# Shaping a minibinder for an Arm DNA-binding domain

A surface that mixes charged side chains, nonpolar patches and exposed backbone poses a chemical problem: a binder must cover it while replacing the hydrogen bonds to water that it displaces. Here that surface belongs to an Arm DNA-binding domain-containing protein from Sphingomonadaceae, and the binder is a helical miniprotein of 78 residues.

Target sequence: MLTTVQIRALKPAARPYKVPDSVGLFLLVQPSGSLLWRFRYKVFGSDRKMAIGTFPDVSLQEARKKRDELRAR

Starting binder: SKKERKESVKMLKEIMRETLKSDGLSKKEIEETLKEFEAKGYKIIEKNPNISQPELLAMLSDEYFEIQDAAIEKKKAQ

Predicted complex (target, then binder):
């Protein structure tokens, strides 16, 4: 599983890229260096993504808790 | 480093294992999918020996989602 140490070590690339955590949660790494939590899910066969917030304002533990709440719906 | 690159593949492999287990794939289905991802991940490293770590992780993550999505779609079609 992803750790806070690994997240802090992430560096930007020329284009945005995704880093999965688990069970639909991922971190979007922007060229600016911004780290955005996203949750990916399906509604009626369509892929949807939900913005959760920005690391570190939203911690790894908080992002996982939000992911779990969204999955239970 | 070469060690760091292989650790990125291992990290993503374990994340995939947890997700596939959560989506109800059998142990056999999971291991087959992980074997496919690991093989492709090491091939990406082999073909890109001088790529930066962020760019490598971006390539590995693209492959990760493609393989994971295919496995989950196949399971749900059963």
């Amino acid at each position: 599983m992803l750790t806070t140490v690994q997240i802090r070590a992430l560096k930007p690339a020329a284009r945005p890229y995704k880093v999965p955590d688990s069970v639909g949660l991922f971190l979007l790494v922007q060229p600016s260096g911004s780290l955005l939590w996203r949750f990916r899910y399906k509604v009626f066969g369509s892929d949807r993504k939900m913005a959760i917030g920005t690391f570190p304002d939203v911690s790894l533990q908080e992002a996982r808790k939000k992911r779990d709440e969204l999955r239970a719906r | 480093s070469k060690k760091e690159r292989k650790e990125s593949v291992k990290m993503l492999k374990e994340i995939m294992r947890e997700t596939l287990k959560s989506d109800g794939l059998s142990k056999k289905e999971i291991e087959e999918t992980l074997k496919e991802f690991e093989a492709k991940g090491y091939k990406i490293i082999e073909k890109n020996p001088n790529i930066s770590q962020p760019e490598l992780l971006a390539m590995l993550s693209d492959e990760y989602f493609e393989i994971q999505d295919a496995a989950i779609e196949k399971k749900k079609a059963q």

All structures and effects on binding described here come from computation, not experiment. Mutations are always in the binder, and each variant is made from and compared with the current lead, initially the starting design.

## D69->R

What follows from reversing this charge on helix 3?

Result: Predicted binding is about the same, so D69 stays. Arginine gives up the salt bridge to target R40 and finds no steady partner, which suggests that this bridge contributes little overall.

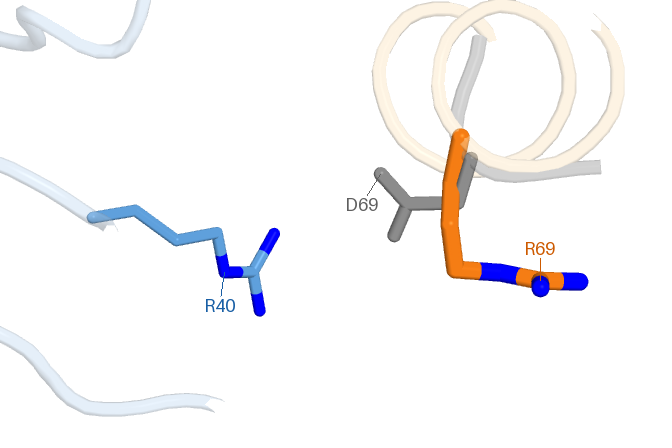
D69->R beside target R40, with the old side chain gray, the new one orange and target residues blue, as in all the close-ups. Dashes in these pictures mark polar contacts in a single prediction; the discussion ignores those that don't recur across predictions.

## E73->D

Does the length of this helix 3 acid matter?

Result: The predicted effect is neutral, and E73 is retained. Aspartate is one methylene shorter but still forms the salt bridge with target K42.

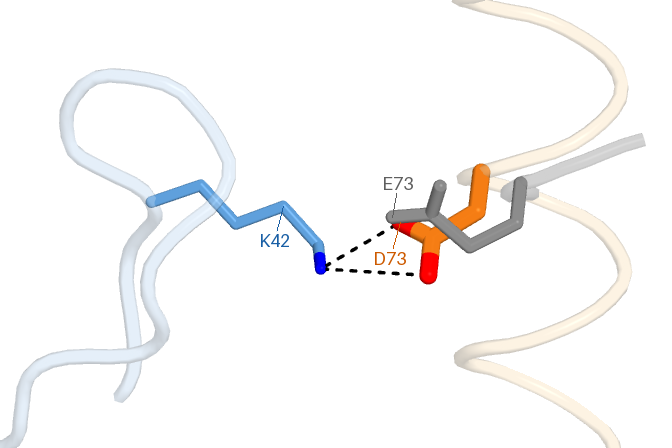
E73->D with target K42.

## E14->D + D23->E + I51->S + A58->G

How do these mutations in helix 1, a loop and helix 3 act together?

Result: The variant is predicted to bind better and becomes the current lead. Binder positions 14 and 51 have no steady target contact before or after. The longer E23 just reaches target R71, while G58 only grazes target Y17, against which alanine rested. These contacts do not explain the gain, and no single mutation can be credited.

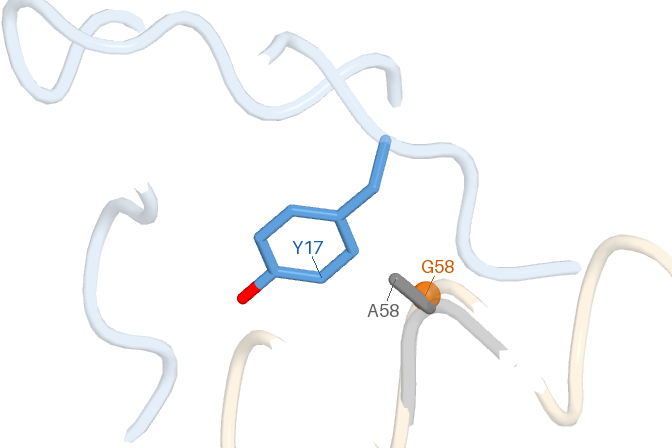
A58->G with target Y17.

## K6->L

What happens when a helix 1 lysine becomes nonpolar?

Result: Predicted binding is stronger, and L6 is carried forward. Neither side chain steadily touches the target, so the effect is probably indirect, perhaps through how helix 1 sits. Binder M11 meets target Q6, binder I15 meets target L2, and binder E18 trades packing against target M1 for a hydrogen bond to its backbone. Binder T19 and E73 lose their polar links to target V23 and K42, respectively.

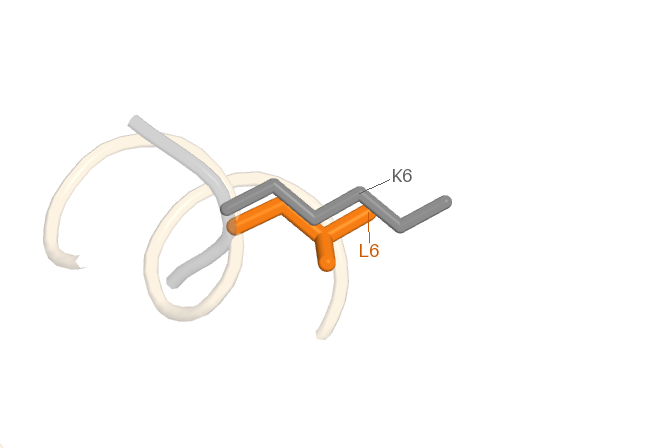
K6->L, with no target residue near enough to draw.

## I15->T + E18->H + I67->T + K75->H

What comes of placing a threonine and a histidine in each of helices 1 and 3?

Result: Predicted binding is essentially unchanged, and none is kept. Binder I15 lay against target M1, L2, P20 and D21; threonine hydrogen-bonds to the M1 backbone and touches P20, D21 and S22. Binder H18 gives up glutamate's bond to that backbone and rests against target M1 and S22. These exchanges may cancel. Binder positions 67 and 75 remain without steady contacts.

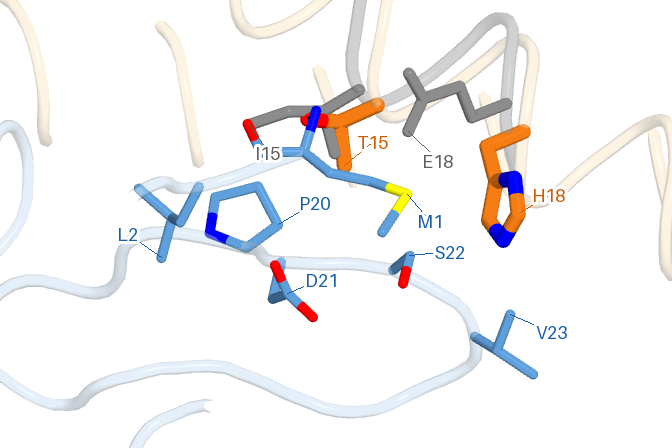
I15->T + E18->H with target M1, L2, P20, D21, S22 and V23.

## P54->F

How does an aromatic ring compare with proline in helix 3?

Result: The mutation is predicted to impair binding, so P54 stays. Proline nestles against target K11, P12, A13 and Y17. Phenylalanine keeps K11 and Y17 but swaps P12 and A13 for A9 and L10, suggesting that this loop suits the compact ring better.

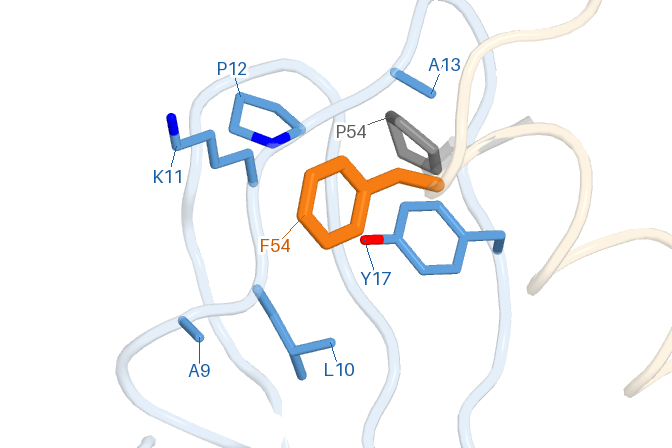
P54->F with target A9, L10, K11, P12, A13 and Y17.

## L57->E

What does an acid do at this helix 3 position?

Result: The variant is predicted to bind far worse and is dropped. Leucine covers target Y17 and V19, whereas glutamate yields no reliable model of the complex. Burying a charge against nonpolar surface is a plausible cause.

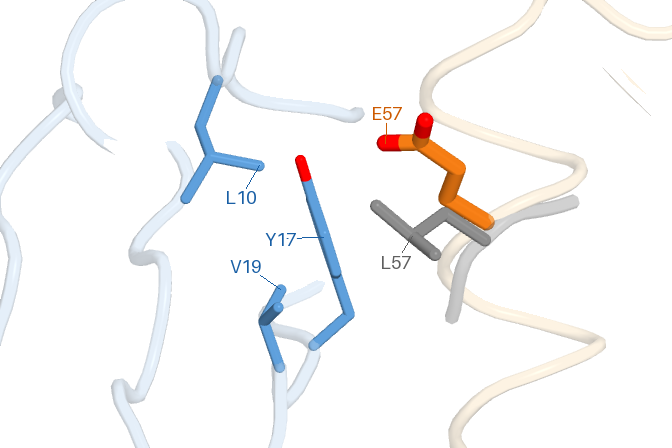
L57->E with target L10, Y17 and V19.

## L57->Q

And what about an uncharged amide in the same place?

Result: The predicted effect is strongly negative, and L57 remains. Glutamine still touches target Y17 but loses V19, and contacts along binder helix 1 shift. Charge alone therefore cannot explain both outcomes; the patch seems to need a nonpolar partner.

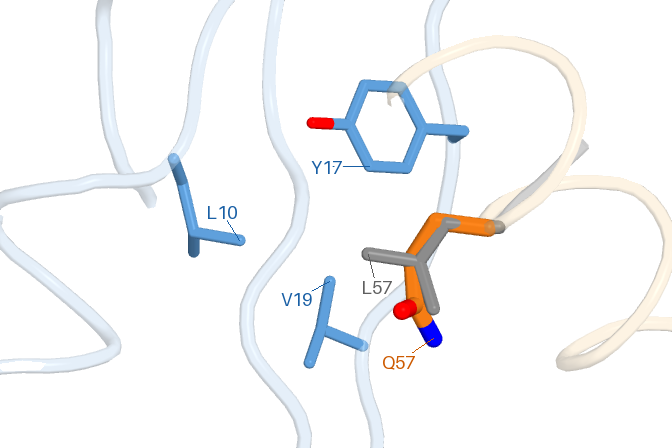
L57->Q with target L10, Y17 and V19.

## L12->M + E23->D + P54->W + S61->W

How does the binder respond to two tryptophans in helix 3 alongside subtler helix 1 mutations?

Result: Predicted binding is much weaker, and the set is discarded. Without a dependable pose, the new contacts are unknown. In the current lead, L12 touches target P20, E23 contacts target V23 and R71, P54 fits the target loop, and S61 hydrogen-bonds to the target K18 backbone. The tryptophans may crowd the interface, but neither is tested alone.

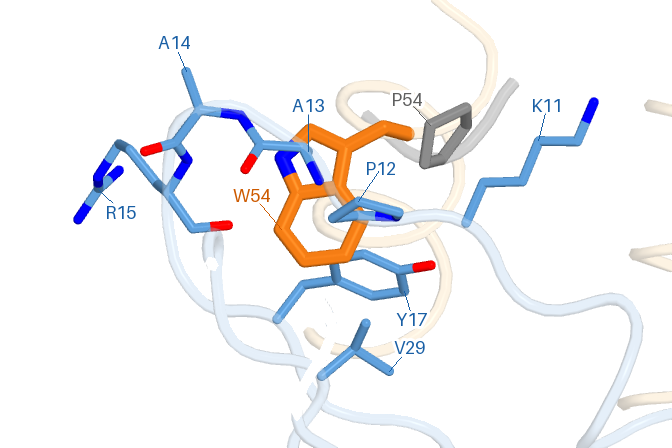
P54->W, overlaid on the current lead's pose, with target K11, P12, A13, R15 and Y17.

## M11->F + E55->F + G58->D + E73->K

What is the effect of a phenylalanine in helix 1 and another in helix 3, plus new charges?

Result: Together they are predicted to destabilize the complex greatly, and none is adopted. Binder F11 trades target Q6 for L2 and V19, and F55 leans on target R15 where glutamate skimmed A13. Binder D58 contacts target Y17 and bonds to both the side chain and backbone of target K18, while K73 loses a faint contact with target K42. Meanwhile binder P54 leaves target K11 and P12. The new contacts may come at the expense of that fit.

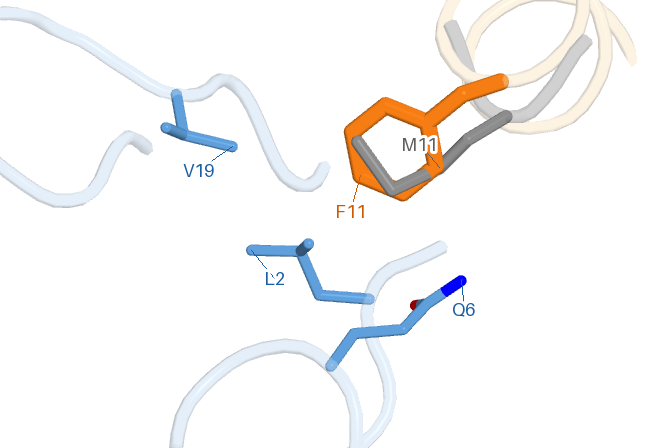
M11->F with target L2, Q6 and V19.

## D62->Y + Y64->W + F65->V + E73->K

How does rearranging aromatic groups and charges along helix 3 play out?

Result: The variant is predicted to bind much worse, so the current lead stands. No trustworthy pose emerges. Binder D62 and E73 had only marginal contacts, but Y64 lay against target P20, and F65 spanned target K18, P20, F26 and R40. Valine probably covers less of that patch, although its share of the loss is unknown.

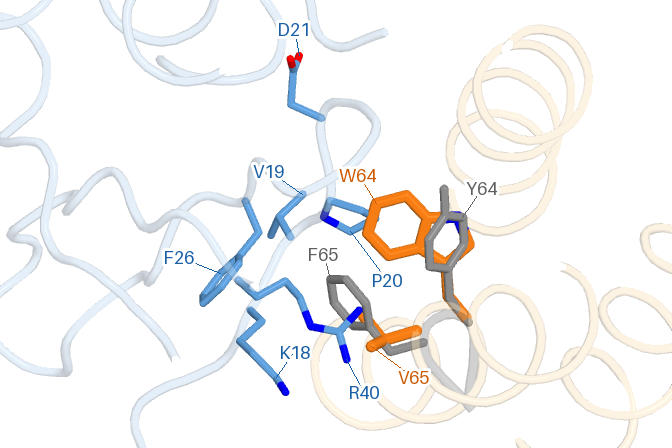
F65->V + Y64->W, overlaid on the current lead's pose, with target K18, V19, P20, D21, F26 and R40.

## P54->M

How does a flexible nonpolar chain compare with this proline?

Result: Methionine is predicted to impair binding severely and is not kept. It touches target K11 and Y17 but, like phenylalanine, loses P12 and A13. Proline's shape and rigidity appear to matter beyond its nonpolar character.

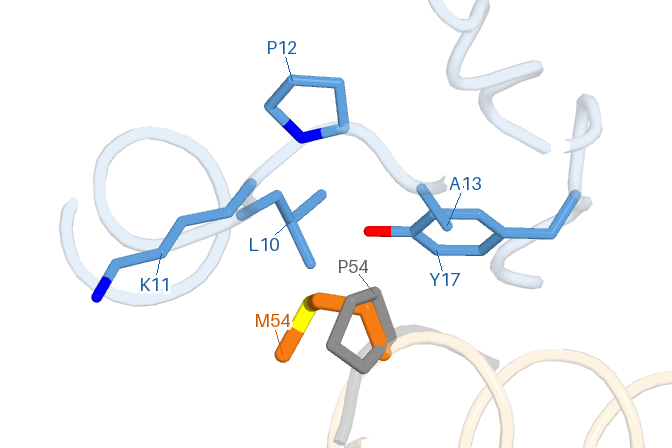
P54->M with target L10, K11, P12, A13 and Y17.

## E31->K + G58->A + F65->W + E66->K

What happens when charge reversals in helices 2 and 3 accompany two larger side chains?

Result: The predicted effect is negative, and the variant is set aside. Binder positions 31 and 66 make no steady target contact in either form. A58 restores packing with target Y17, and W65 keeps phenylalanine's partners while hydrogen-bonding to the target K18 backbone. Binder E23 loses target V23 and R71, but the contacts point to no clear cause.

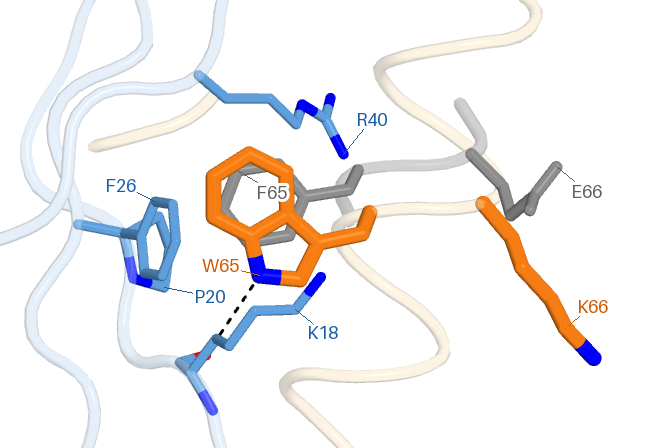
F65->W + E66->K with target K18, P20, F26 and R40.

## T19->E

What does a longer, charged side chain do here in helix 1?

Result: Predicted binding is weaker, so T19 stays. Glutamate touches target V23, as threonine did, and adds a hydrogen bond to its backbone. However, binder E18 loses its bond to target M1, and binder E23 leaves target V23. Placing a charge beside valine may cost more than the new bond returns.

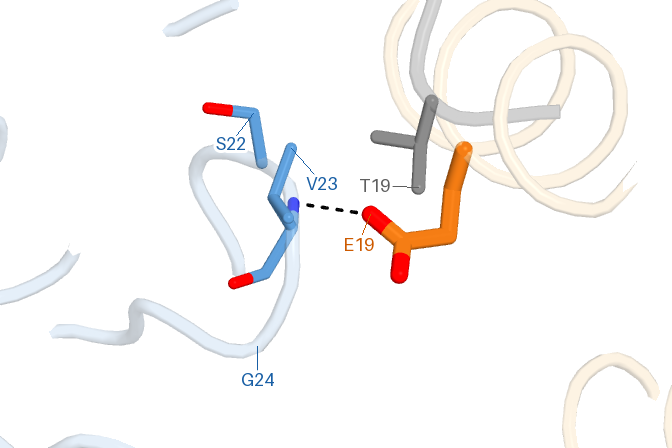
T19->E with target S22, V23 and G24.

## I15->S

How does a small hydroxyl side chain compare with this helix 1 isoleucine?

Result: Serine is predicted to stabilize the complex, and this variant becomes the current lead. Isoleucine's broad packing gives way to a hydrogen bond with the target D21 backbone. Binder M11 leaves target Q6 and meets target M1, forming a backbone-to-backbone hydrogen bond. Serine's small size may permit this arrangement. The earlier threonine bonded to target M1 instead, though its accompanying mutations blur the comparison.

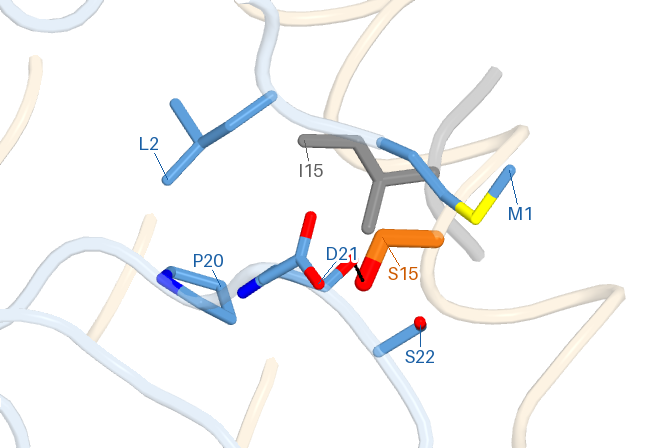
I15->S with target M1, L2, P20, D21 and S22.

## D14->N + E23->Q + P54->K + E73->D

What follows when three conservative mutations accompany a lysine in helix 3?

Result: The variant is predicted to bind far worse and is not pursued. Binder position 14 still grazes target M1, position 23 has no steady partner, and position 73 still pairs with target K42. K54 retains target K11, A13 and Y17 but replaces packing against P12 with a backbone hydrogen bond. Earlier single mutations make the loss of proline the likeliest cause, though it is not isolated here.

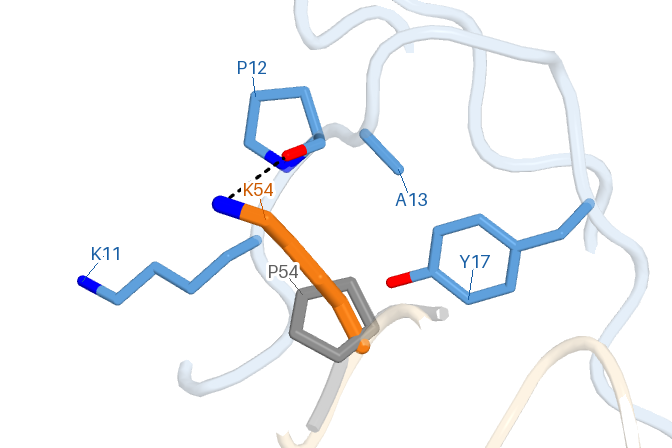
P54->K with target K11, P12, A13 and Y17.

## E23->D

What does shortening this helix 1 acid do on its own?

Result: Predicted binding hardly changes, and E23 is kept. Glutamate had no steady contact in the current lead, whereas aspartate forms a salt bridge with target R71, which also hydrogen-bonds to binder S22. Competition from water may make these bonds worth little.

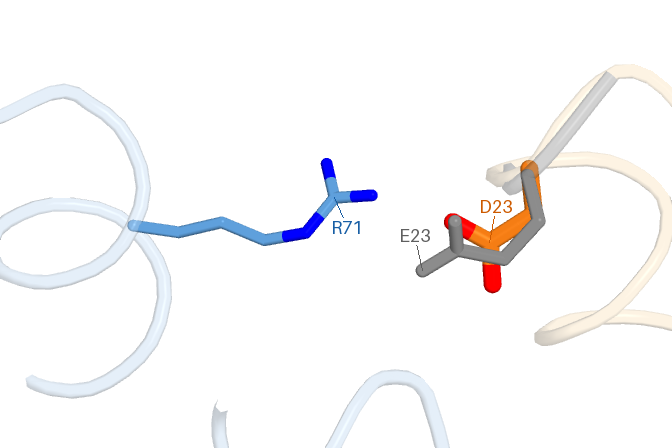
E23->D with target R71.

## S22->A

Does this helix 1 hydroxyl matter?

Result: The predicted effect is neutral, leaving S22 in place. Alanine sits against target V23 just as serine does, and binder E23 gains a salt bridge with target R71. The hydroxyl appears dispensable.

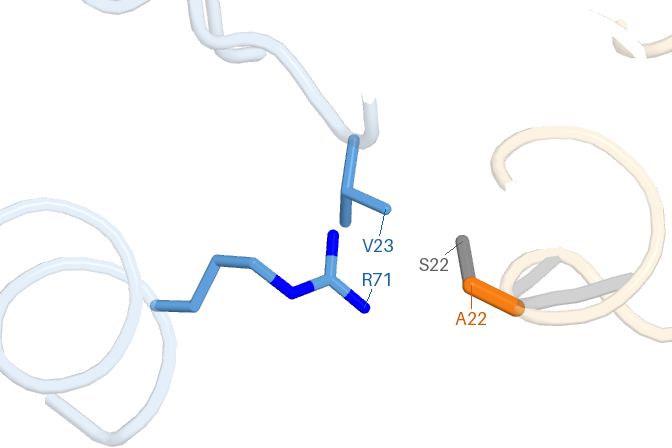
S22->A with target V23 and R71.

## E18->H

How does histidine alone compare with this helix 1 glutamate?

Result: The variant is predicted to bind about equally well, so E18 remains. Both side chains lie against target M1, and histidine also reaches target S22. This position seems not to require a negative charge.

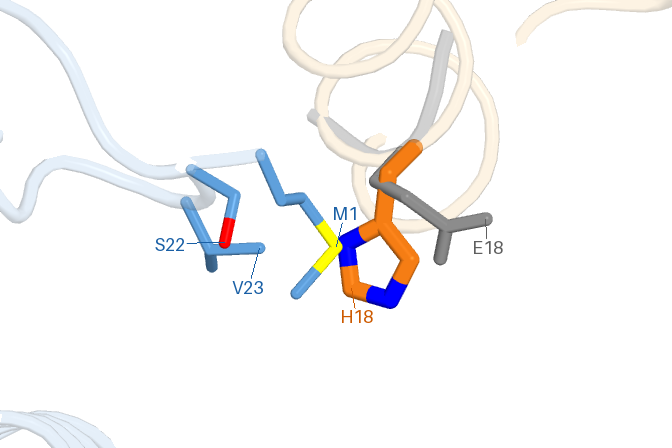
E18->H with target M1, S22 and V23.

## The resulting design

The best design overall carries K6->L + E14->D + I15->S + D23->E + I51->S + A58->G. It is predicted to bind far better than the starting design, with a confidently modelled interface.

Final binder: SKKERLESVKMLKDSMRETLKSEGLSKKEIEETLKEFEAKGYKIIEKNPNSSQPELLGMLSDEYFEIQDAAIEKKKAQ

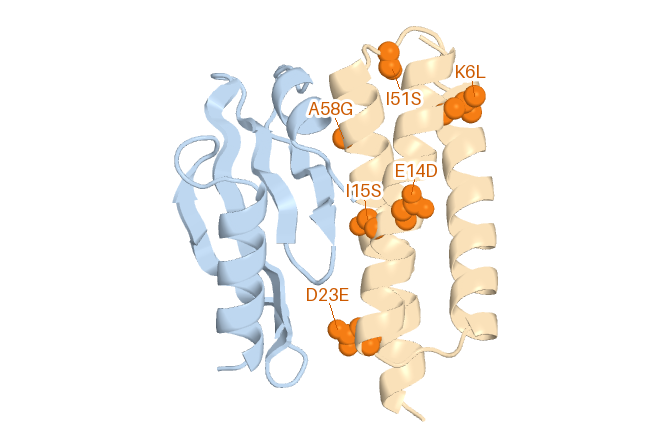
The whole final complex, with the target pale blue, the binder pale orange and side chains that differ from the start as orange spheres.

## What this target wants from a binder

On helix 3, the predictions favor compact P54 against target K11, P12, A13 and Y17, and nonpolar L57 over target Y17 and V19. Binder S61 bonds to the target K18 backbone, while aromatic Y64 and F65 cover the area around target P20. These three are mutated only in groups, so their individual importance is less certain.

On helix 1, the predictions favor small, polar S15 at the target D21 backbone, uncharged T19 beside target V23, and L6 away from direct contact. Binder M11 and L12 supply nonpolar contacts with target M1, L2 and P20. Binder positions 18 and 22 tolerate the substitutions tested, and salt bridges to target R40, K42 and R71 appear to add little.

The predictions argue against larger or more flexible replacements for binder P54, polar side chains at binder position 57, and glutamate at binder position 19.